A nanobody against a response regulator receiver domain

The target is a response regulator receiver domain-containing protein from Stappiaceae, and the sequence used may be just one domain of it.

Target: MQVYIIEDDMAVSDALSVLLEELGHQTVCFDDGEAFLDAARPGAGDMVIVDLGLPGIGGEEVVRQLESEQNPARFIVISGRSRTMIDRSLPVSRDDIVVLRKPLSLPSLVAHLN

Starting nanobody: QVQLQESGGGLVQAGGSLRLSCAASGSITSSSAMGWYRQAPGKEREFVAAILNADLLLYADSVKGRFTISRDNAKNTVYLQMNSLKPEDTAVYYCAVLQRSGGGYSYWGQGTQVTVSS

Folding the sequences together gives this model.
Amino acid sequence: MQVYIIEDDMAVSDALSVLLEELGHQTVCFDDGEAFLDAARPGAGDMVIVDLGLPGIGGEEVVRQLESEQNPARFIVISGRSRTMIDRSLPVSRDDIVVLRKPLSLPSLVAHLN
Amino acid sequence: QVQLQESGGGLVQAGGSLRLSCAASGSITSSSAMGWYRQAPGKEREFVAAILNADLLLYADSVKGRFTISRDNAKNTVYLQMNSLKPEDTAVYYCAVLQRSGGGYSYWGQGTQVTVSS
């Protein structure tokens, strides 16, 4: 599947890109939310993996903007914050947003790439 | 500039074990993912395993349960413990630093031969 990775830690984004491509996915990486929102056009069946701790606009705002456009892509959000703090900052209108806490595990991530 | 030195290859009987090591030197940081690829005679190079950390790692299906990848960040060294070796595992094993740049990996070792006799 097509996977968009929005992560400012280059080691993490490079590892995710390589590992997901070895599993047969296609990946595109962005190191900030502004660049992603300007250049990317996710579609139905695509996955957006976004770190909530981005520099500039936060990952929550990336999710809100795509939701306001009714973009059909699914989300995996990654954060080091508690589940409760994450739930307060995300749009409540979607029950299909996957939340994964750091440290990120590849099995947990891949379980949602279906 | 990164330089990679593999070691630990050799000849072993089927069912045996080997441990490969790859030491990285130069301008590498402990944050870069490292991995192992192999190439058998007449075949294309294939993925074996890669690791960023204990939670971000992957094995090829053909080696799952038999091979274990690990790293020592203090030494900038990645290891591949190969158990239950089969003749099909015979190949030159290459270490790599896994950085996405221009459609490829940035740095490769010279390779170490692993030969598994039946």

The starting design lies along a target helix that runs from M10 to L23. Its CDR2 covers the helix's nonpolar residues and reaches the neighbouring target segment L104 to L106. CDR3 meets the target's D14, S17, V18 and E21, while binder framework residues Y37 and F47 touch target E22. Numbering is sequential along each chain and follows no antibody scheme.

All structures and binding effects described here are predicted by computation, not measured.

Round 1. The changes are D55A, L56F, L98Q and R100T. Binder D55 and L56 lie against the target's L104 to L106, L98 rests on target V18, and R100 contacts target D14, S17 and E21. Predicted affinity decreases sharply, and no reliable pose emerges. Both binding loops are altered at once, so no single change can be blamed.

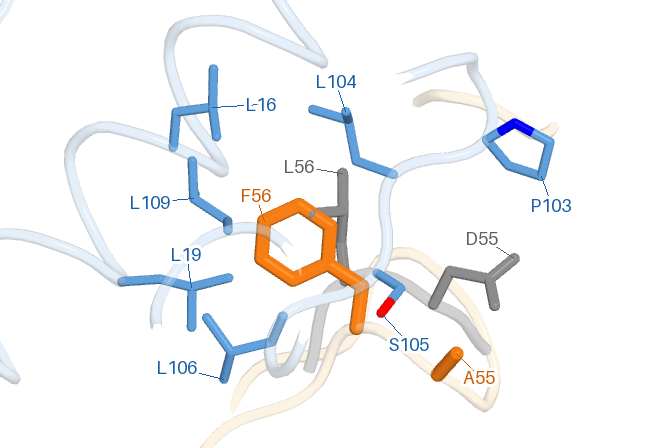
L56F and D55A near target L104, S105 and L106, with old side chains gray, new ones orange and target residues blue. Each close-up shows one of several predicted models, with close polar atoms joined by dashes; only those that persist from model to model count as bonds in the text.

Round 2. A50Y enlarges a residue that grazes target L19, and L52K replaces a leucine seated on target A11, V12 and A15. The variant is predicted to bind far more weakly, with no dependable placement. A charge on this nonpolar patch, or crowding by the tyrosine, could be responsible.

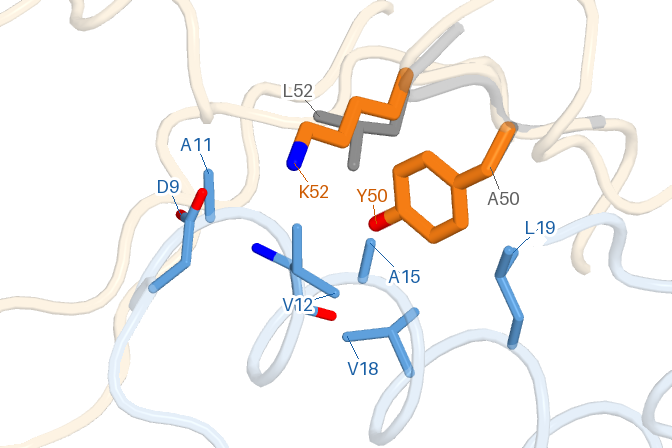
L52K and A50Y, laid onto the earlier pose, with target A11, V12, A15 and L19.

Round 3. L52Y puts a ring where leucine meets target A11, V12 and A15, while L56I reshapes the residue touching target L104 and L106. Predicted affinity is much lower, and the pose is uncertain. Tyrosine may be too bulky against the helix, although this pairing cannot establish that.

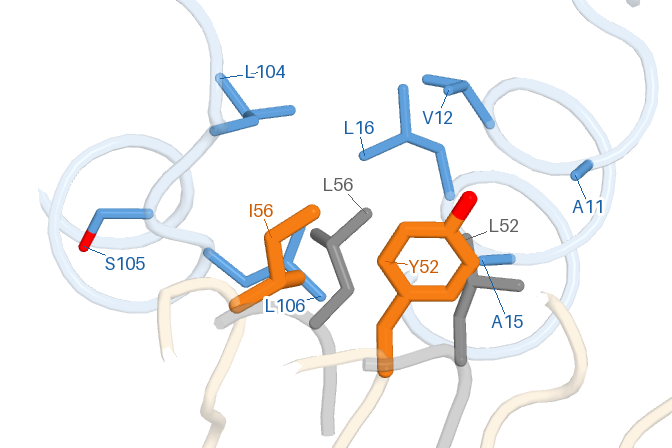
L56I and L52Y with target A11, V12, A15, L104 and L106.

Round 4. D55Y stands alone. The aspartate lies against target S105, and its backbone hydrogen-bonds to that of target L106. Predicted affinity increases, making this the current lead. Y55 keeps both interactions and adds packing on target P103, while binder R100 now touches target C29. Aromatic rings pack well against proline, which probably explains the gain.

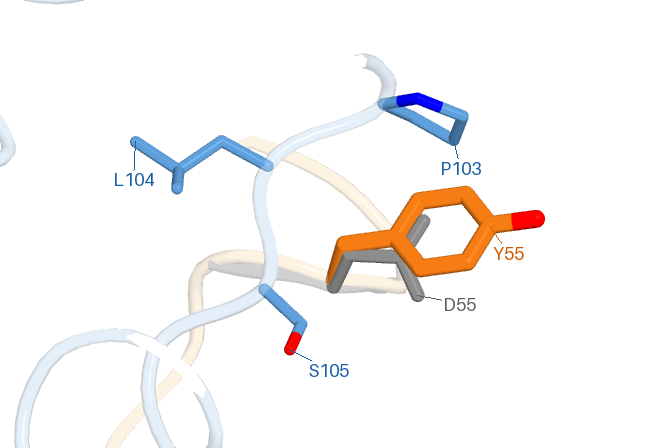
D55Y beside target P103, L104 and S105.

Round 5. S31E, A50L, L56I and Q99N come together. Binder S31, A50 and Q99 only brush target A11, L19 and D14, respectively, and L56 sits on target L104 and L106. The design is predicted to bind more tightly, and all four changes pass into the current lead. L50 packs on target V18 and L19, I56 keeps L104, and E31 and N99 remain peripheral. Binder F47 gains contact with target L19, and L98 with target D14. Meanwhile Y37 loses its hydrogen bond to target E22, and R100 its packing and salt bridge with target D14. Fuller nonpolar coverage of the helix may outweigh these losses, though no change is isolated. Since isoleucine is tolerated here, L52Y becomes the likelier cause in round 3.

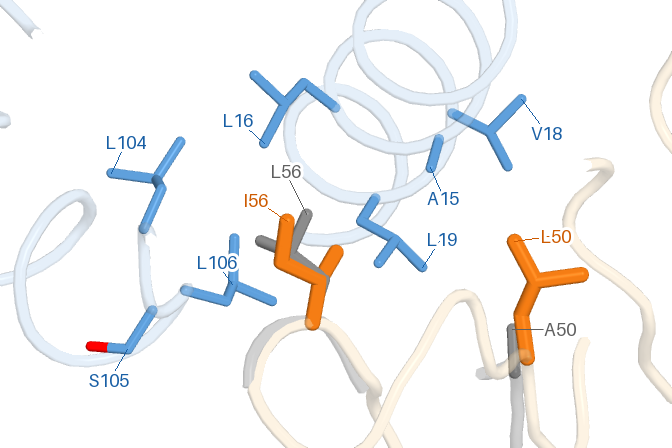
L56I and A50L with target V18, L19, L104 and L106.

Round 6. I56D introduces an acid where isoleucine packs on target L104. A large decrease in predicted affinity follows, with no credible pose. Aspartate probably pays to shed its water and finds no partner on this nonpolar surface.

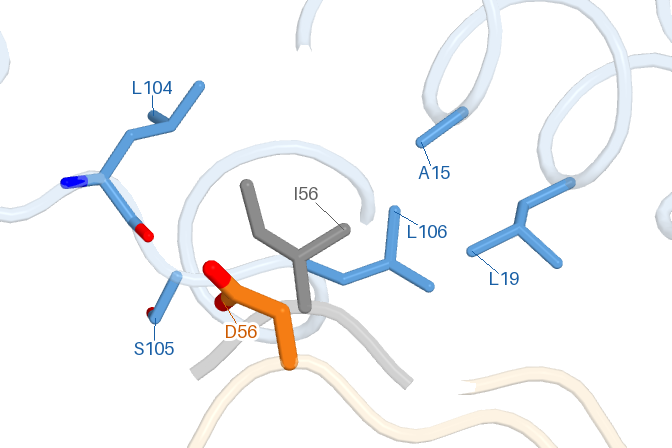
I56D, overlaid on the earlier pose, near target L19, L104 and L106.

Round 7. The changes are Y55S, L57E, R100K and S101I. Binder Y55 covers target P103 and S105, L57 skims target L19 and L106, and both R100 and S101 make backbone hydrogen bonds to target D14. Predicted affinity is far lower, and the complex is poorly defined. Removing the ring that helped in round 4 plausibly contributes, but the effects cannot be separated.

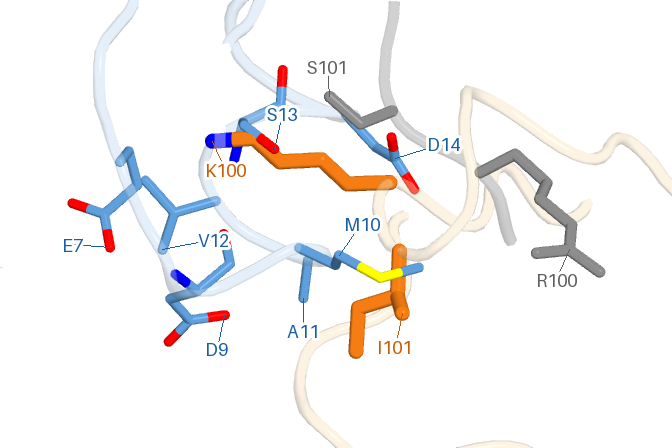
R100K and S101I, laid onto the earlier pose, near target M10, S13 and D14.

Round 8. L50Q makes the residue on target V18 and L19 polar, and R100Y replaces the arginine whose backbone bonds to target D14. The variant is predicted to bind much more weakly and has no settled pose. An amide probably suits that greasy patch poorly, though losing arginine may matter as much.

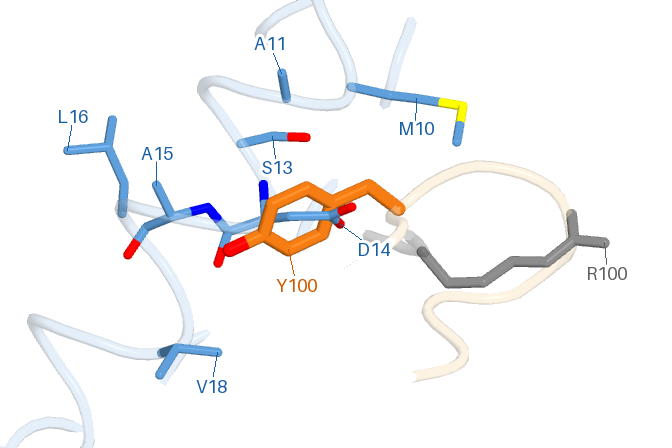
R100Y, superposed on the earlier pose, with target S13, D14 and V18.

Round 9. L57V shortens a residue that only lightly touches target L19 and L106. Predicted affinity decreases steeply, leaving no trustworthy pose. Such marginal contacts do not explain the result; valine's branching near the backbone might disturb the shape of CDR2.

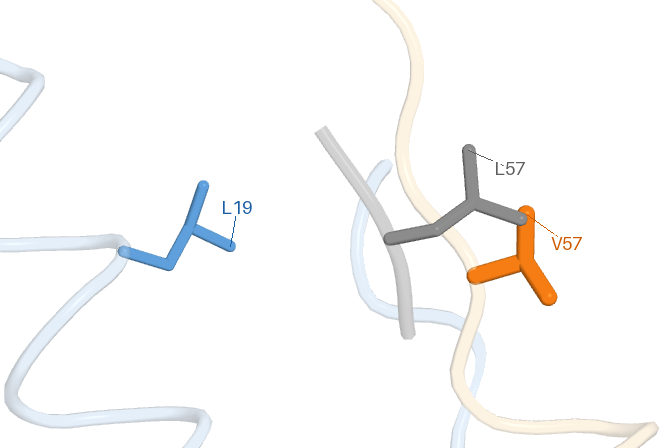
L57V near target L19.

Round 10. L58F alters a leucine nestled among target L19, E22, L23 and L106, and R100N alters the residue bonded through its backbone to target D14. Predicted affinity is markedly lower, and the binder cannot be placed with confidence. The rigid ring may fit badly, or the arginine may be missed.

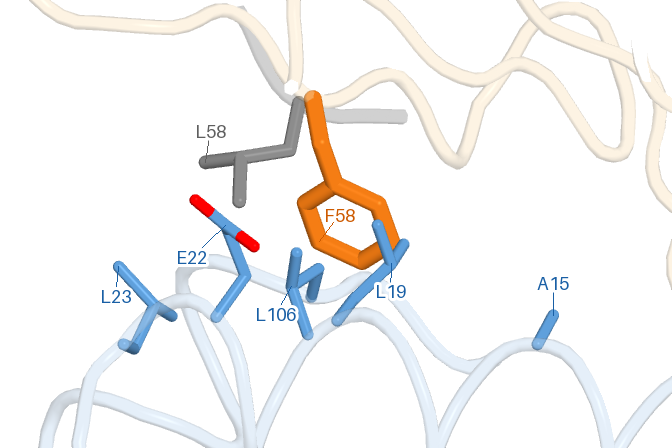
L58F, laid onto the earlier pose, among target L19, E22, L23 and L106.

Round 11. S101Y and G102S change adjacent CDR3 residues. S101 has a backbone hydrogen bond to target D14, and G102 grazes target D14, S17 and C29. Predicted affinity is essentially unchanged, and the current lead stays. Neither new residue holds a lasting contact with the target, which suggests that this stretch contributes little.

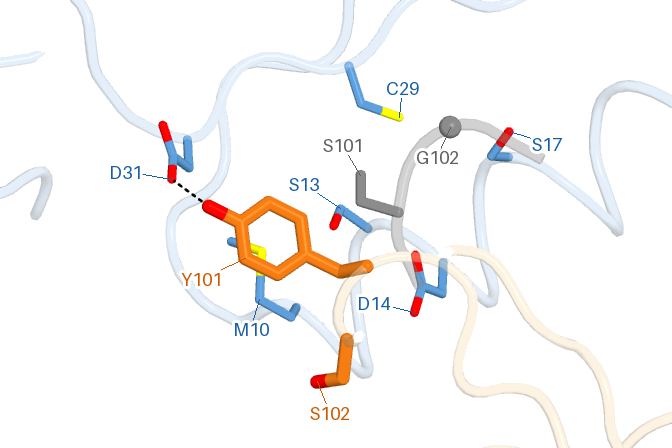
S101Y and G102S near target D14, S17 and C29.

Round 12. L58S places a small polar side chain where leucine contacts target L19, E22, L23 and L106. This design is predicted to bind far more weakly. S58 reaches only L19, and renewed packing of binder R100 on target D14 does not compensate. Serine likely leaves the hydrophobic site between the two target segments underfilled.

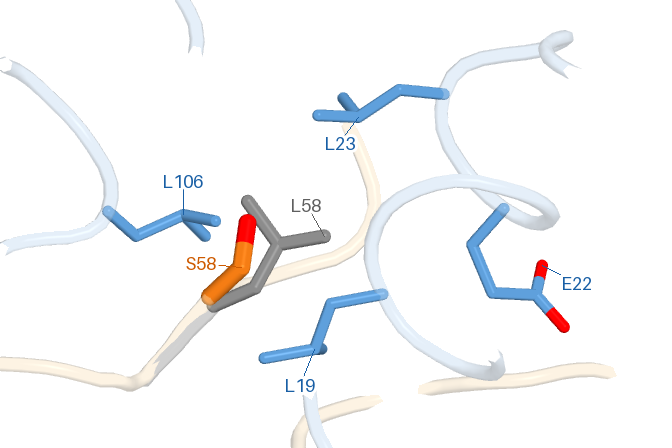
L58S with target L19, E22, L23 and L106.

Round 13. R100Y and S101L replace two residues with backbone hydrogen bonds to target D14. Predicted affinity decreases greatly, and no clear pose is found. Position 101 accepted tyrosine in round 11, so the change at 100 is the stronger suspect.

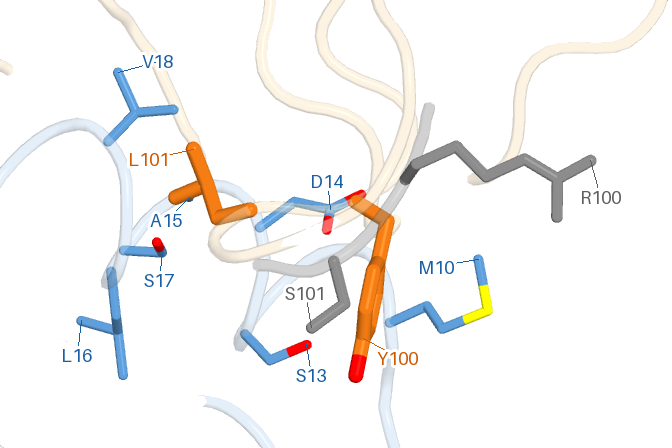
R100Y and S101L, overlaid on the earlier pose, with target S13, D14 and S17.

Round 14. R100D alone reverses the charge of the residue bonded to target D14. Predicted affinity is much lower, with no reliable pose. Repulsion from the acidic helix is plausible. Every variant lacking R100, even one with lysine, has fared badly, so arginine's reach and hydrogen bonding may matter too, although only this round isolates the position.

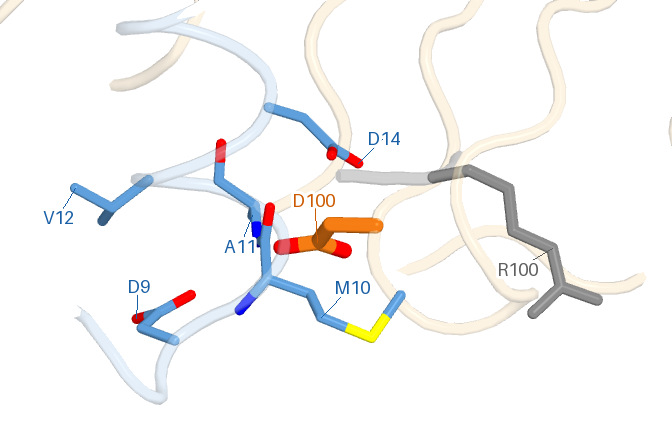
R100D, laid onto the earlier pose, near target D9, A11 and D14.

Round 15. L50P replaces the leucine on target V18 and L19, and I56V trims the residue on target L104. The variant is predicted to bind far more weakly, and its pose is unresolved. Both changes remove nonpolar surface, and proline may also distort the binder's backbone.

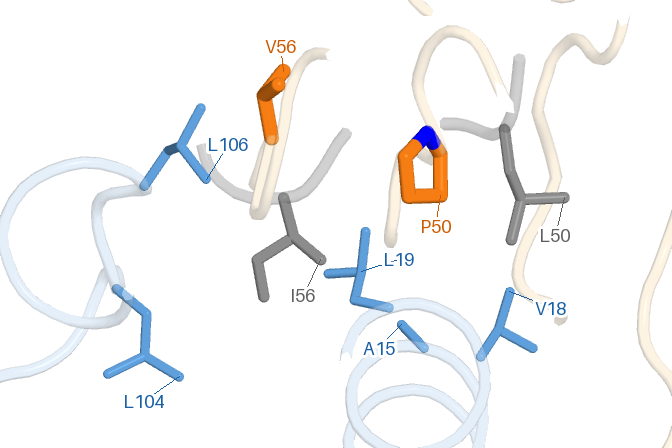
I56V and L50P with target V18, L19 and L104.

Round 16. Y59H changes a residue with no persistent target contact, and L98V shortens one packed on target D14 and V18. Predicted affinity is higher, and both changes enter the current lead. V98 retains those contacts, while H59 stays off the interface. Binder A33 now packs on target A15, and R100 gains packing on target V18 and a salt bridge with target E21. The smaller valine may let CDR3 settle against the helix, though histidine could contribute indirectly.

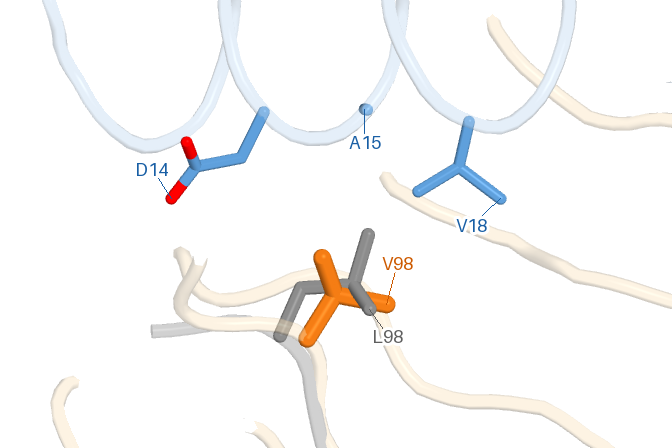
L98V with target D14, A15 and V18.

The round 16 design is the best overall. It carries S31E, A50L, D55Y, L56I, Y59H, L98V and Q99N, has a confidently modelled interface, and is predicted to bind far more tightly than the start.

Final nanobody: QVQLQESGGGLVQAGGSLRLSCAASGSITSESAMGWYRQAPGKEREFVALILNAYILLHADSVKGRFTISRDNAKNTVYLQMNSLKPEDTAVYYCAVVNRSGGGYSYWGQGTQVTVSS

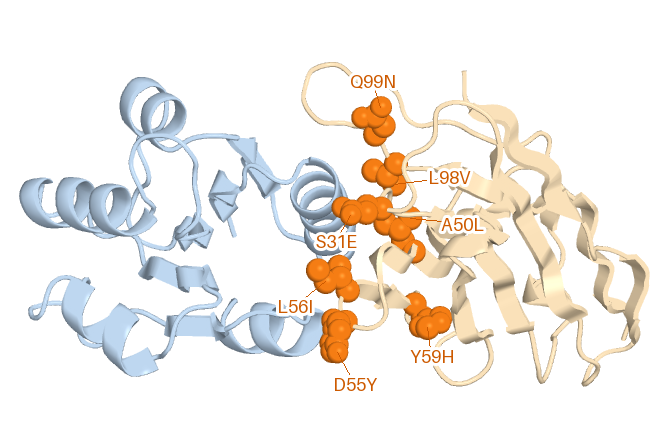
The whole final complex, with the target pale blue, the binder pale orange and side chains that differ from the start as orange spheres.

For this target, the predictions favor aliphatic side chains along the helix and its neighbouring segment. These are binder L52 on target A11, V12 and A15, L50 on V18 and L19, I56 on L104, L58 among L19, L23 and L106, and V98 on D14 and V18. At binder position 55 they favor tyrosine against target P103, with the backbone hydrogen bond to target L106 preserved. At the helix's polar edge they favor arginine at binder position 100, bonded to target D14, S17 and E21. Binder positions 101 and 102 appear more forgiving, and E31 sits near the like-charged target D9, so it should not be assumed helpful.

The clearest things to avoid, on these predictions, are an acid at binder position 56 or 100, a small polar residue at 58, and valine in place of L57. Aromatic or polar replacements at 50 and 52, proline at 50, and phenylalanine at 56 or 58 also look unfavorable, but were tried only alongside other changes.